# Redesigning a minibinder against a TlpA family protein disulfide reductase

Our target was a TlpA family protein disulfide reductase from Pseudomonas.

Target sequence: MYAKTPLRWFVLCCCLFSLPSWAIDVGEHAPGLTAKTLNGETFDLHQQANQVVIVNFWASWCEPCREEMPAMQSYYQRHKSEGLKIIAISMDEPEDDAMVRKVMASYSYPAAFQRDADFSAFGRIWRMPMTYVIDKQGIVRKDGSVGAPKIDLPLLEKLVTPLLTAH

Starting minibinder sequence: QERRREDFERLLDRLEKAFEKLRKKHGLKDREFSKMKYELFQAVYEVIESGGNDPDSIERLRAFLRKHSREFGDDYREVEEIVEDFLRQ

This is the structural model for those sequences.
Amino acid sequence: MYAKTPLRWFVLCCCLFSLPSWAIDVGEHAPGLTAKTLNGETFDLHQQANQVVIVNFWASWCEPCREEMPAMQSYYQRHKSEGLKIIAISMDEPEDDAMVRKVMASYSYPAAFQRDADFSAFGRIWRMPMTYVIDKQGIVRKDGSVGAPKIDLPLLEKLVTPLLTAH
Amino acid sequence: QERRREDFERLLDRLEKAFEKLRKKHGLKDREFSKMKYELFQAVYEVIESGGNDPDSIERLRAFLRKHSREFGDDYREVEEIVEDFLRQ
Repeated sequence: MYAKTPLRWFVLCCCLFSLPSWAIDVGEHAPGLTAKTLNGETFDLHQQANQVVIVNFWASWCEPCREEMPAMQSYYQRHKSEGLKIIAISMDEPEDDAMVRKVMASYSYPAAFQRDADFSAFGRIWRMPMTYVIDKQGIVRKDGSVGAPKIDLPLLEKLVTPLLTAH
Repeated sequence: QERRREDFERLLDRLEKAFEKLRKKHGLKDREFSKMKYELFQAVYEVIESGGNDPDSIERLRAFLRKHSREFGDDYREVEEIVEDFLRQ
């Protein structure tokens, strides 16, 4: 005889659930992106180890997009053997598929139609051009949703060239 | 900064829904619809970036609204109301 009443300790186990990151931030790991290029090749952003990657969102009817493409092509030709990759996602609607192919006939970096890509983790593409730069460690170095939309050779030399030579 | 991004995304969601109604009613071609949508989003962003303190960005946005109101008449009213509510903040 003698039931003892144990002291009731309610330890609240706070299960700290990390909220999912839904924003792309400079200094964070790039989210996933996959695409099938116009030539039928597969691109997977997370499989680009030791590469600097430019992810570009564009459209054939977008004048500032078209204006930056020669600089991007010149830079790509100079640096593609130095660990530079480019993937250009056309935000064009299917009615413009032929125009997208015609434009890309002048350029050597790979492109994909938006329907052949999964970039949902990059969030809404609400303007164009929108350009992201991801370094050799998969870290975002340029957020395409911030600042001036158009790139040029001075920006590429200032931002991307140091990333190509870093270890 | 997080709250500003969430507010911008909510504004874009409202605008996109209004544009889909306009697209359906007028049978807009996909290119013309996409171009009009992206141009409005960029014009709104420019006002946000200036903190509402750049008269040129506000006038570009209002000129965009006037152009498309002339084109679509009363069917553009929902888009106009969303943008004007935004500008009153």

Every structure and binding effect here was computed, and none has been checked by experiment.

## 1. Binder positions 12, 16 and 31

The first variant put phenylalanine in place of both Leu12 and Glu16, and isoleucine in place of Arg31. It was predicted to impair binding severely. In the starting binder, Leu12 lay against target Arg124 and Trp126, Glu16 formed a salt bridge with that arginine, and Arg31 rested on target Trp61 while pairing with Glu95 and Asp96. The variant could not be placed reliably, so lost charge pairing was only a plausible explanation. The starting design remained the parent.

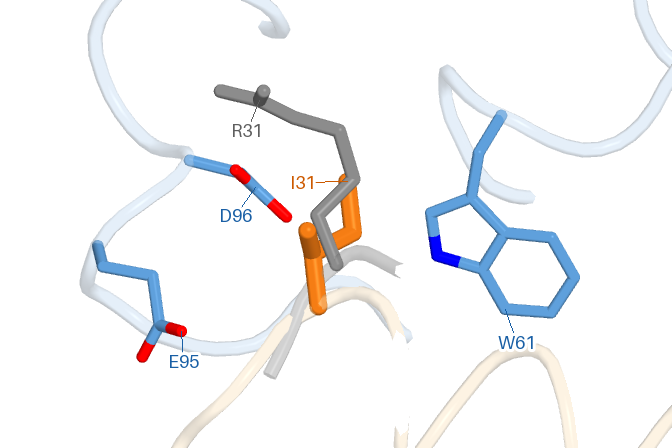
Isoleucine in place of binder Arg31, with the old side chain gray, the new one orange, and target Trp61, Glu95 and Asp96 blue. Dashes in these pictures mark polar contacts in a single prediction; some don't hold up in repeat predictions, and the text doesn't count them.

## 2. Binder positions 9 and 34

Next came phenylalanine in place of Glu9 and asparagine in place of Ser34, a pair predicted to improve binding. On the first helix, position 9 traded a salt bridge with target Arg124 for packing against both Arg124 and Trp126, whose flat groups can suit an aromatic ring. On the second, position 34 exchanged a hydrogen bond to target Glu93 for contact with Trp61.

Binder Asp30 also gained packing and a backbone hydrogen bond with target Glu95, and binder Tyr38 reached target Arg127. Either substitution could have been responsible, and both were carried into the new parent.

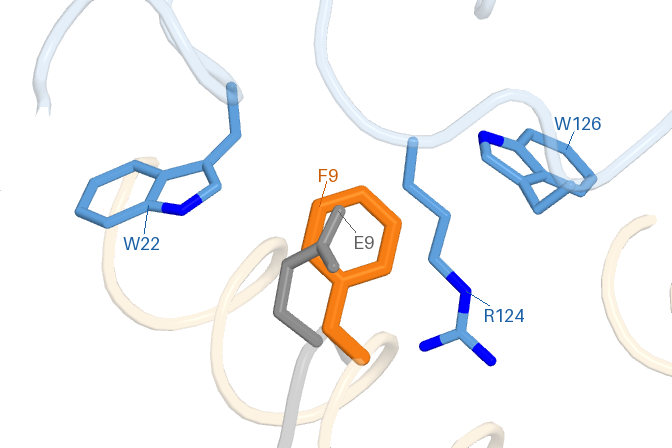
Phenylalanine in place of binder Glu9, with target Trp22, Arg124 and Trp126.

## 3. Binder positions 31 and 49

Glutamate in place of Arg31, with aspartate in place of Glu49, was predicted to impair binding. Position 31 still lay against target Trp61 but lost its hydrogen bond to Ser60 and salt bridge with Asp96. Position 49 gave up only a faint contact with target Gly147, so the likelier cause was a negative charge facing an acidic patch. The parent stayed.

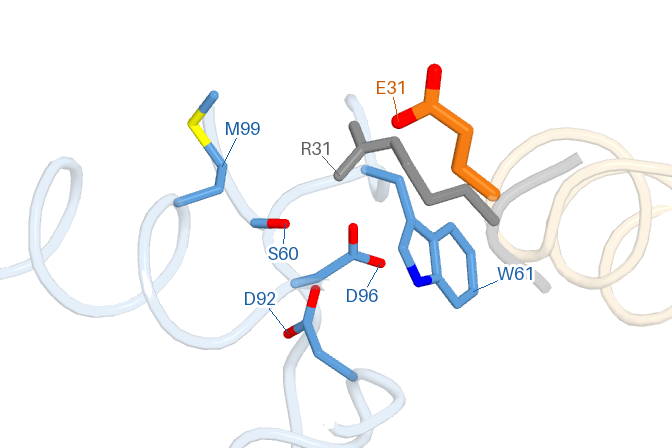
Glutamate in place of binder Arg31, with target Ser60, Trp61, Asp92, Asp96 and Met99.

## 4. Binder positions 8, 12 and 49

This variant combined arginine in place of Phe8, alanine in place of Leu12 and aspartate in place of Glu49. Predicted binding was greatly impaired, and the variant was dropped. In the parent, Phe8 and Leu12 both covered target Trp126, whereas binder Glu49 was peripheral. A charged side chain and a much smaller one may have stripped that hydrophobic cover, though there was no dependable model of the complex to inspect.

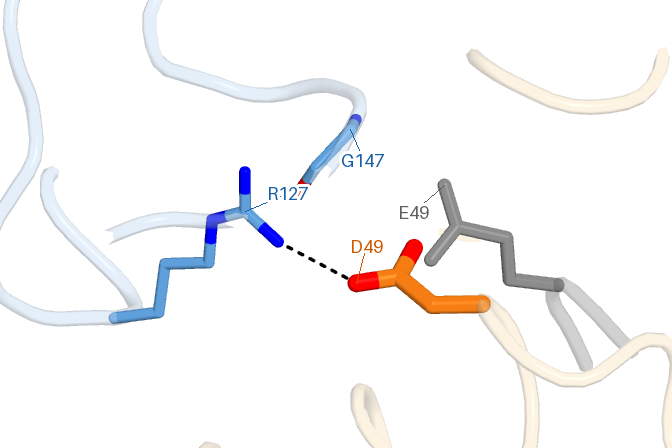
Aspartate in place of binder Glu49, with target Arg127 and Gly147.

## 5. Binder positions 13 and 42

What about methionine in place of Asp13 and valine in place of Gln42? Together they were predicted to impair binding sharply, and neither was kept. Asp13 had formed a salt bridge with target Arg124, which the neutral methionine merely grazed. Binder Gln42 had brushed target Trp126, Arg127 and Pro149, while valine brushed only Arg127. Binder Leu12 and Tyr38 lost some packing too, but the missing charge pair seemed the simplest explanation.

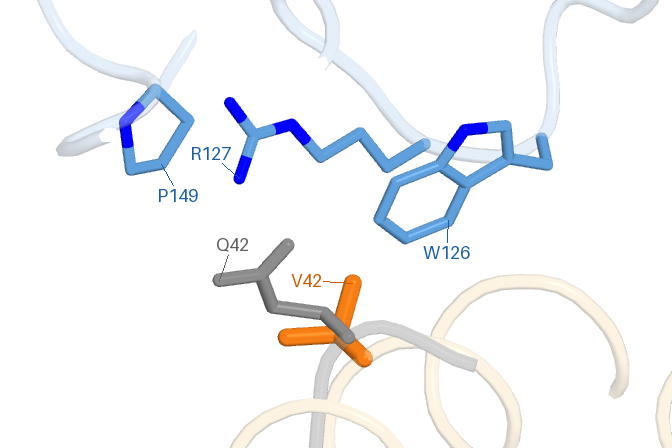
Valine in place of binder Gln42, with target Trp126, Arg127 and Pro149.

## 6. Binder positions 8, 9 and 30

Here we had lysine in place of Phe8, tryptophan in place of Phe9 and histidine in place of Asp30. The set was predicted to impair binding, so the parent stood. Tryptophan preserved the packing on target Arg124 and Trp126, and histidine kept the contacts with target Glu93 and Glu95. Binder Lys8, however, hardly reached target Trp126, and binder Leu12 slipped off target Arg124. Poorer packing along the first helix may have outweighed any relief of charge repulsion at position 30.

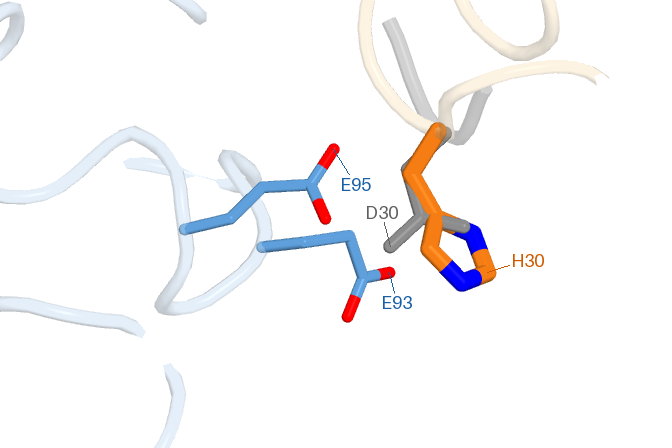
Histidine in place of binder Asp30, with target Glu93 and Glu95.

## 7. Binder positions 8, 12 and 31

Tyrosine in place of both Phe8 and Arg31 came with methionine in place of Leu12. A large impairment of binding was predicted, and all were discarded. Positions 8 and 12 kept their packing partners. Binder Tyr31 lay against target Trp61 and Asp96, but without arginine's salt bridge or its hydrogen bond to Ser60. Binder Tyr38 also lost its bond to the backbone of target Ile125. Packing apparently could not stand in for those polar interactions.

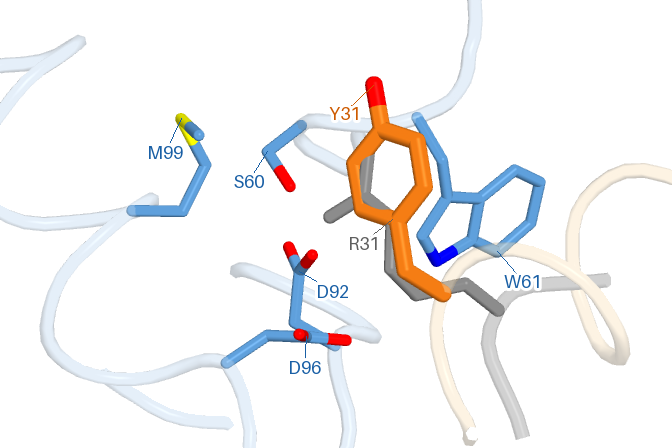
Tyrosine in place of binder Arg31, with target Ser60, Trp61, Asp92, Asp96 and Met99.

## 8. Binder positions 29 and 35

With arginine in place of Lys29 and phenylalanine in place of Lys35, predicted binding was impaired. Position 29, in a binder loop, lost a marginal contact with target Glu95, while Phe35 leaned on target Trp61 as lysine had. The contacts did not really explain this result. The parent was retained.

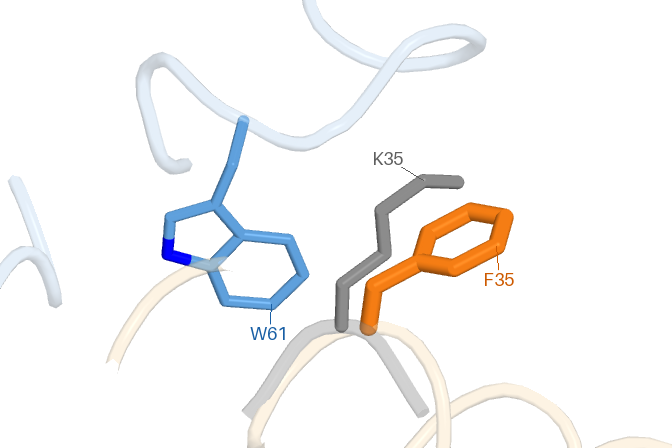
Phenylalanine in place of binder Lys35, with target Trp61.

## 9. Binder positions 2, 16 and 29

Then came valine in place of Glu2, asparagine in place of Glu16 and leucine in place of Lys29. These were predicted to impair binding heavily and went no further. Position 2 had no stable partner before or after, and position 29 still skimmed target Glu95. The shorter, neutral Asn16 lost the salt bridge to target Arg124, probably an important cost. Binder Tyr38 also let go of target Ile125 and Arg127.

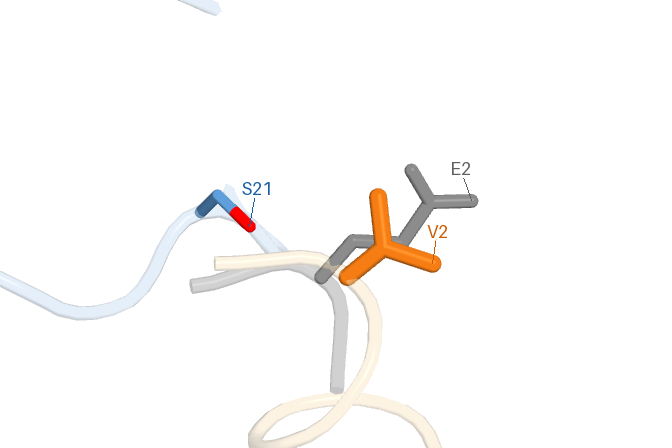
Valine in place of binder Glu2, with target Ser21 and the old binder superimposed on the new pose.

## 10. Binder positions 12 and 34

Histidine in place of Leu12 and arginine in place of Asn34 were predicted to impair binding greatly. Locally, both looked attractive: His12 hydrogen-bonded to target Arg124, and Arg34 formed a salt bridge with target Asp96. But binder Glu16 lost its pairing with target Arg124, and binder Asp30 lost its packing on target Glu93 and backbone bond to Glu95. The new interactions seemed to come at the expense of established ones, and the parent stayed.

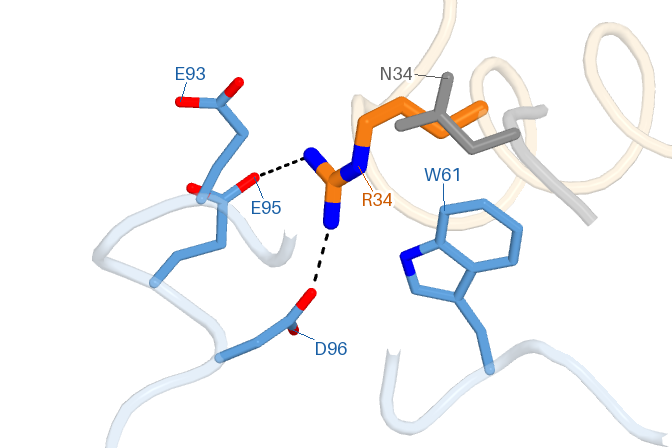
Arginine in place of binder Asn34, with target Trp61, Glu93, Glu95 and Asp96.

## 11. Binder positions 8, 16 and 38

The next variant carried histidine in place of Phe8, methionine in place of Glu16 and arginine in place of Tyr38. It was predicted to impair binding severely and was set aside. In the parent, Tyr38 nestled among target Trp61, Trp126, Arg127 and Met128 and hydrogen-bonded to the Ile125 backbone. No trustworthy arrangement emerged for the variant, perhaps because it disturbed this central site, the cover over target Trp126 and a salt bridge to target Arg124 all at once.

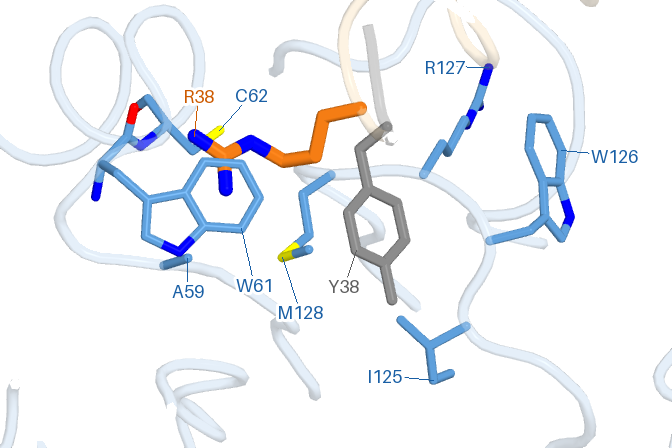
Arginine in place of binder Tyr38, with the variant overlaid on the parent's pose beside target Ala59, Trp61, Cys62, Ile125, Trp126, Arg127 and Met128.

## 12. Binder positions 8 and 38

For glutamine in place of Phe8 and phenylalanine in place of Tyr38, the prediction was greatly impaired binding. Gln8 no longer engaged target Trp126. Binder Phe38 kept the ring's packing partners but, lacking a hydroxyl, could not bond to the backbone of target Ile125. Contacts around binder Asp30 and Asn34 changed as well. The costs of the two substitutions could not be separated, and neither went forward.

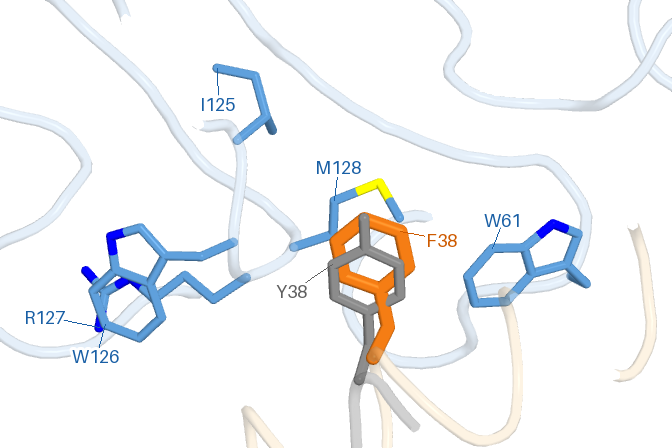
Phenylalanine in place of binder Tyr38, with target Trp61, Ile125, Trp126, Arg127 and Met128.

## 13. Binder positions 20, 30 and 41

Lysine in place of Glu20 came with asparagine in place of both Asp30 and Phe41. This combination was predicted to improve binding. Asp30 had held a negative charge near target Glu93 and Glu95; the neutral asparagine still packed against both and hydrogen-bonded to Glu95. Position 41 went from packing against target Trp126 to hydrogen-bonding with its backbone, while position 20 had no lasting contact either way.

Reduced repulsion and the new backbone bond were both plausible contributors, though neither was isolated. This variant became the parent.

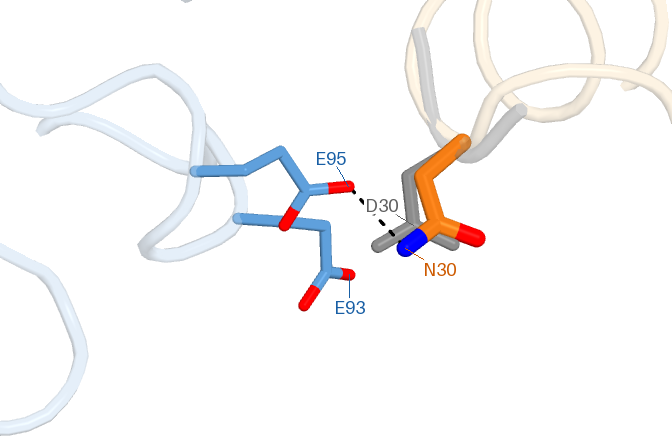
Asparagine in place of binder Asp30, with target Glu93 and Glu95.

## 14. Binder positions 2, 13 and 31

That parent received tyrosine in place of Glu2, proline in place of Asp13 and lysine in place of Arg31. Predicted binding was sharply impaired, so none was kept. Position 2 lost only a glancing contact with target Pro20. Proline removed a salt bridge to target Arg124 and may have strained the first helix. Lysine still paired with target Asp96 but missed the hydrogen bond to Ser60, and binder Asn30 came away from target Glu95.

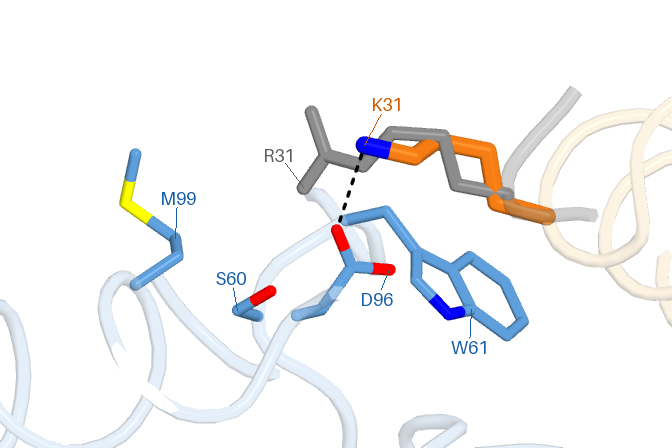
Lysine in place of binder Arg31, with target Ser60, Trp61, Asp96 and Met99.

## 15. Binder positions 13, 35 and 45

Alanine in place of Asp13, asparagine in place of Lys35 and methionine in place of Tyr45 were predicted to impair binding heavily. Alanine could not pair with target Arg124, and the shorter Asn35 scarcely reached target Trp61. Methionine still covered target Trp126 but lacked tyrosine's hydrogen bond to the Gly147 backbone. Binder Arg31 also lost its polar links to target Ser60 and Asp96. Gains elsewhere, including a salt bridge from binder Arg23 to target Glu93, apparently fell short, and the parent remained.

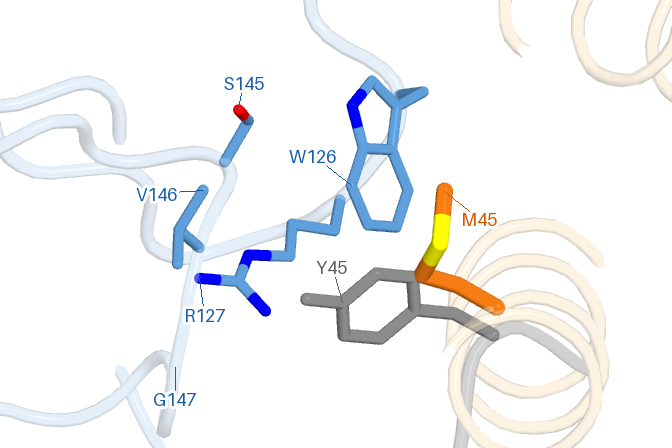
Methionine in place of binder Tyr45, with target Trp126, Arg127, Ser145, Val146 and Gly147.

## 16. Binder positions 16, 41 and 42

This variant had glutamine in place of Glu16, valine in place of Asn41 and tryptophan in place of Gln42. It was predicted to impair binding severely and was not adopted. Gln16 lost the salt bridge to target Arg124, and Val41 lost the bond to the backbone of target Trp126. Binder Trp42 lay against target Arg127 and Pro149, without glutamine's hydrogen bond to Arg127. The binder shifted, and its Tyr45 lost the bond to target Gly147, suggesting that added bulk was a poor exchange for this polar network.

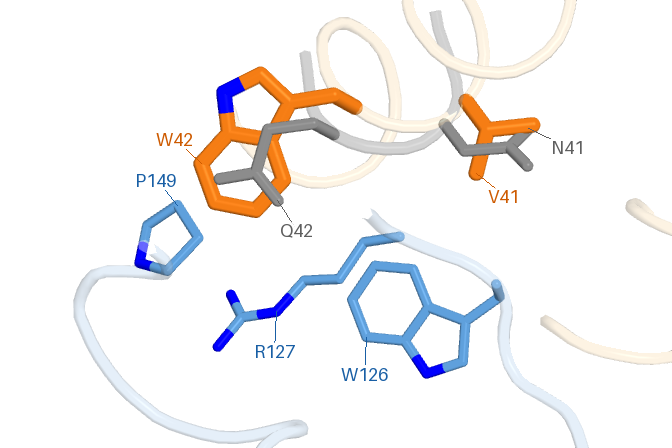
Tryptophan in place of binder Gln42 and valine in place of binder Asn41, with target Trp126, Arg127 and Pro149.

## The final design and what the target wanted

The best design overall was variant 13, predicted to improve binding greatly over the start, with a confidently modeled interface. Its new residues were Phe9, Lys20, Asn30, Asn34 and Asn41.

Final sequence: QERRREDFFRLLDRLEKAFKKLRKKHGLKNREFNKMKYELNQAVYEVIESGGNDPDSIERLRAFLRKHSREFGDDYREVEEIVEDFLRQ

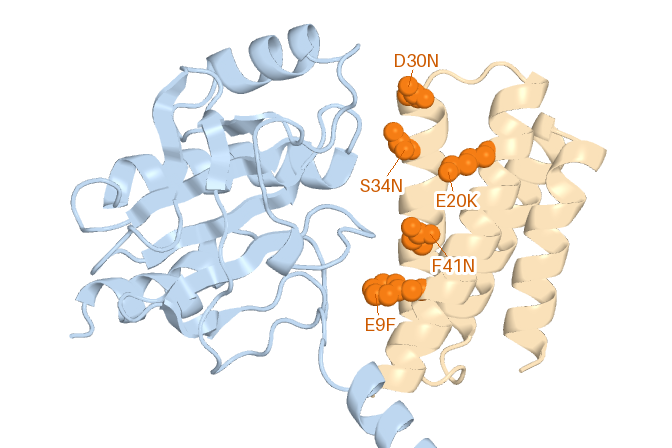
The whole final complex, with the target pale blue, the binder pale orange and side chains that differ from the start as orange spheres.

So what did this target want? Substitutions always came in groups, so each preference is an inference. On the binder's first helix, the predictions favored hydrophobic Phe8, Phe9 and Leu12 around target Trp126, and acidic Asp13 and Glu16 facing target Arg124.

On the second helix, they favored neutral Asn30 and positive Arg31 at the target's acidic patch of Glu93, Glu95 and Asp96, with binder Asn34 and Lys35 against target Trp61. They also favored side chains able to hydrogen-bond to the target's loops: binder Tyr38, Asn41 and Tyr45 reached the backbones of target Ile125, Trp126 and Gly147, respectively, and binder Gln42 bonded to target Arg127.

The predictions argued against neutralizing binder positions 13 or 16, putting polar side chains at 8 or 12, replacing Arg31 or Tyr38, and giving up established hydrogen bonds for packing alone.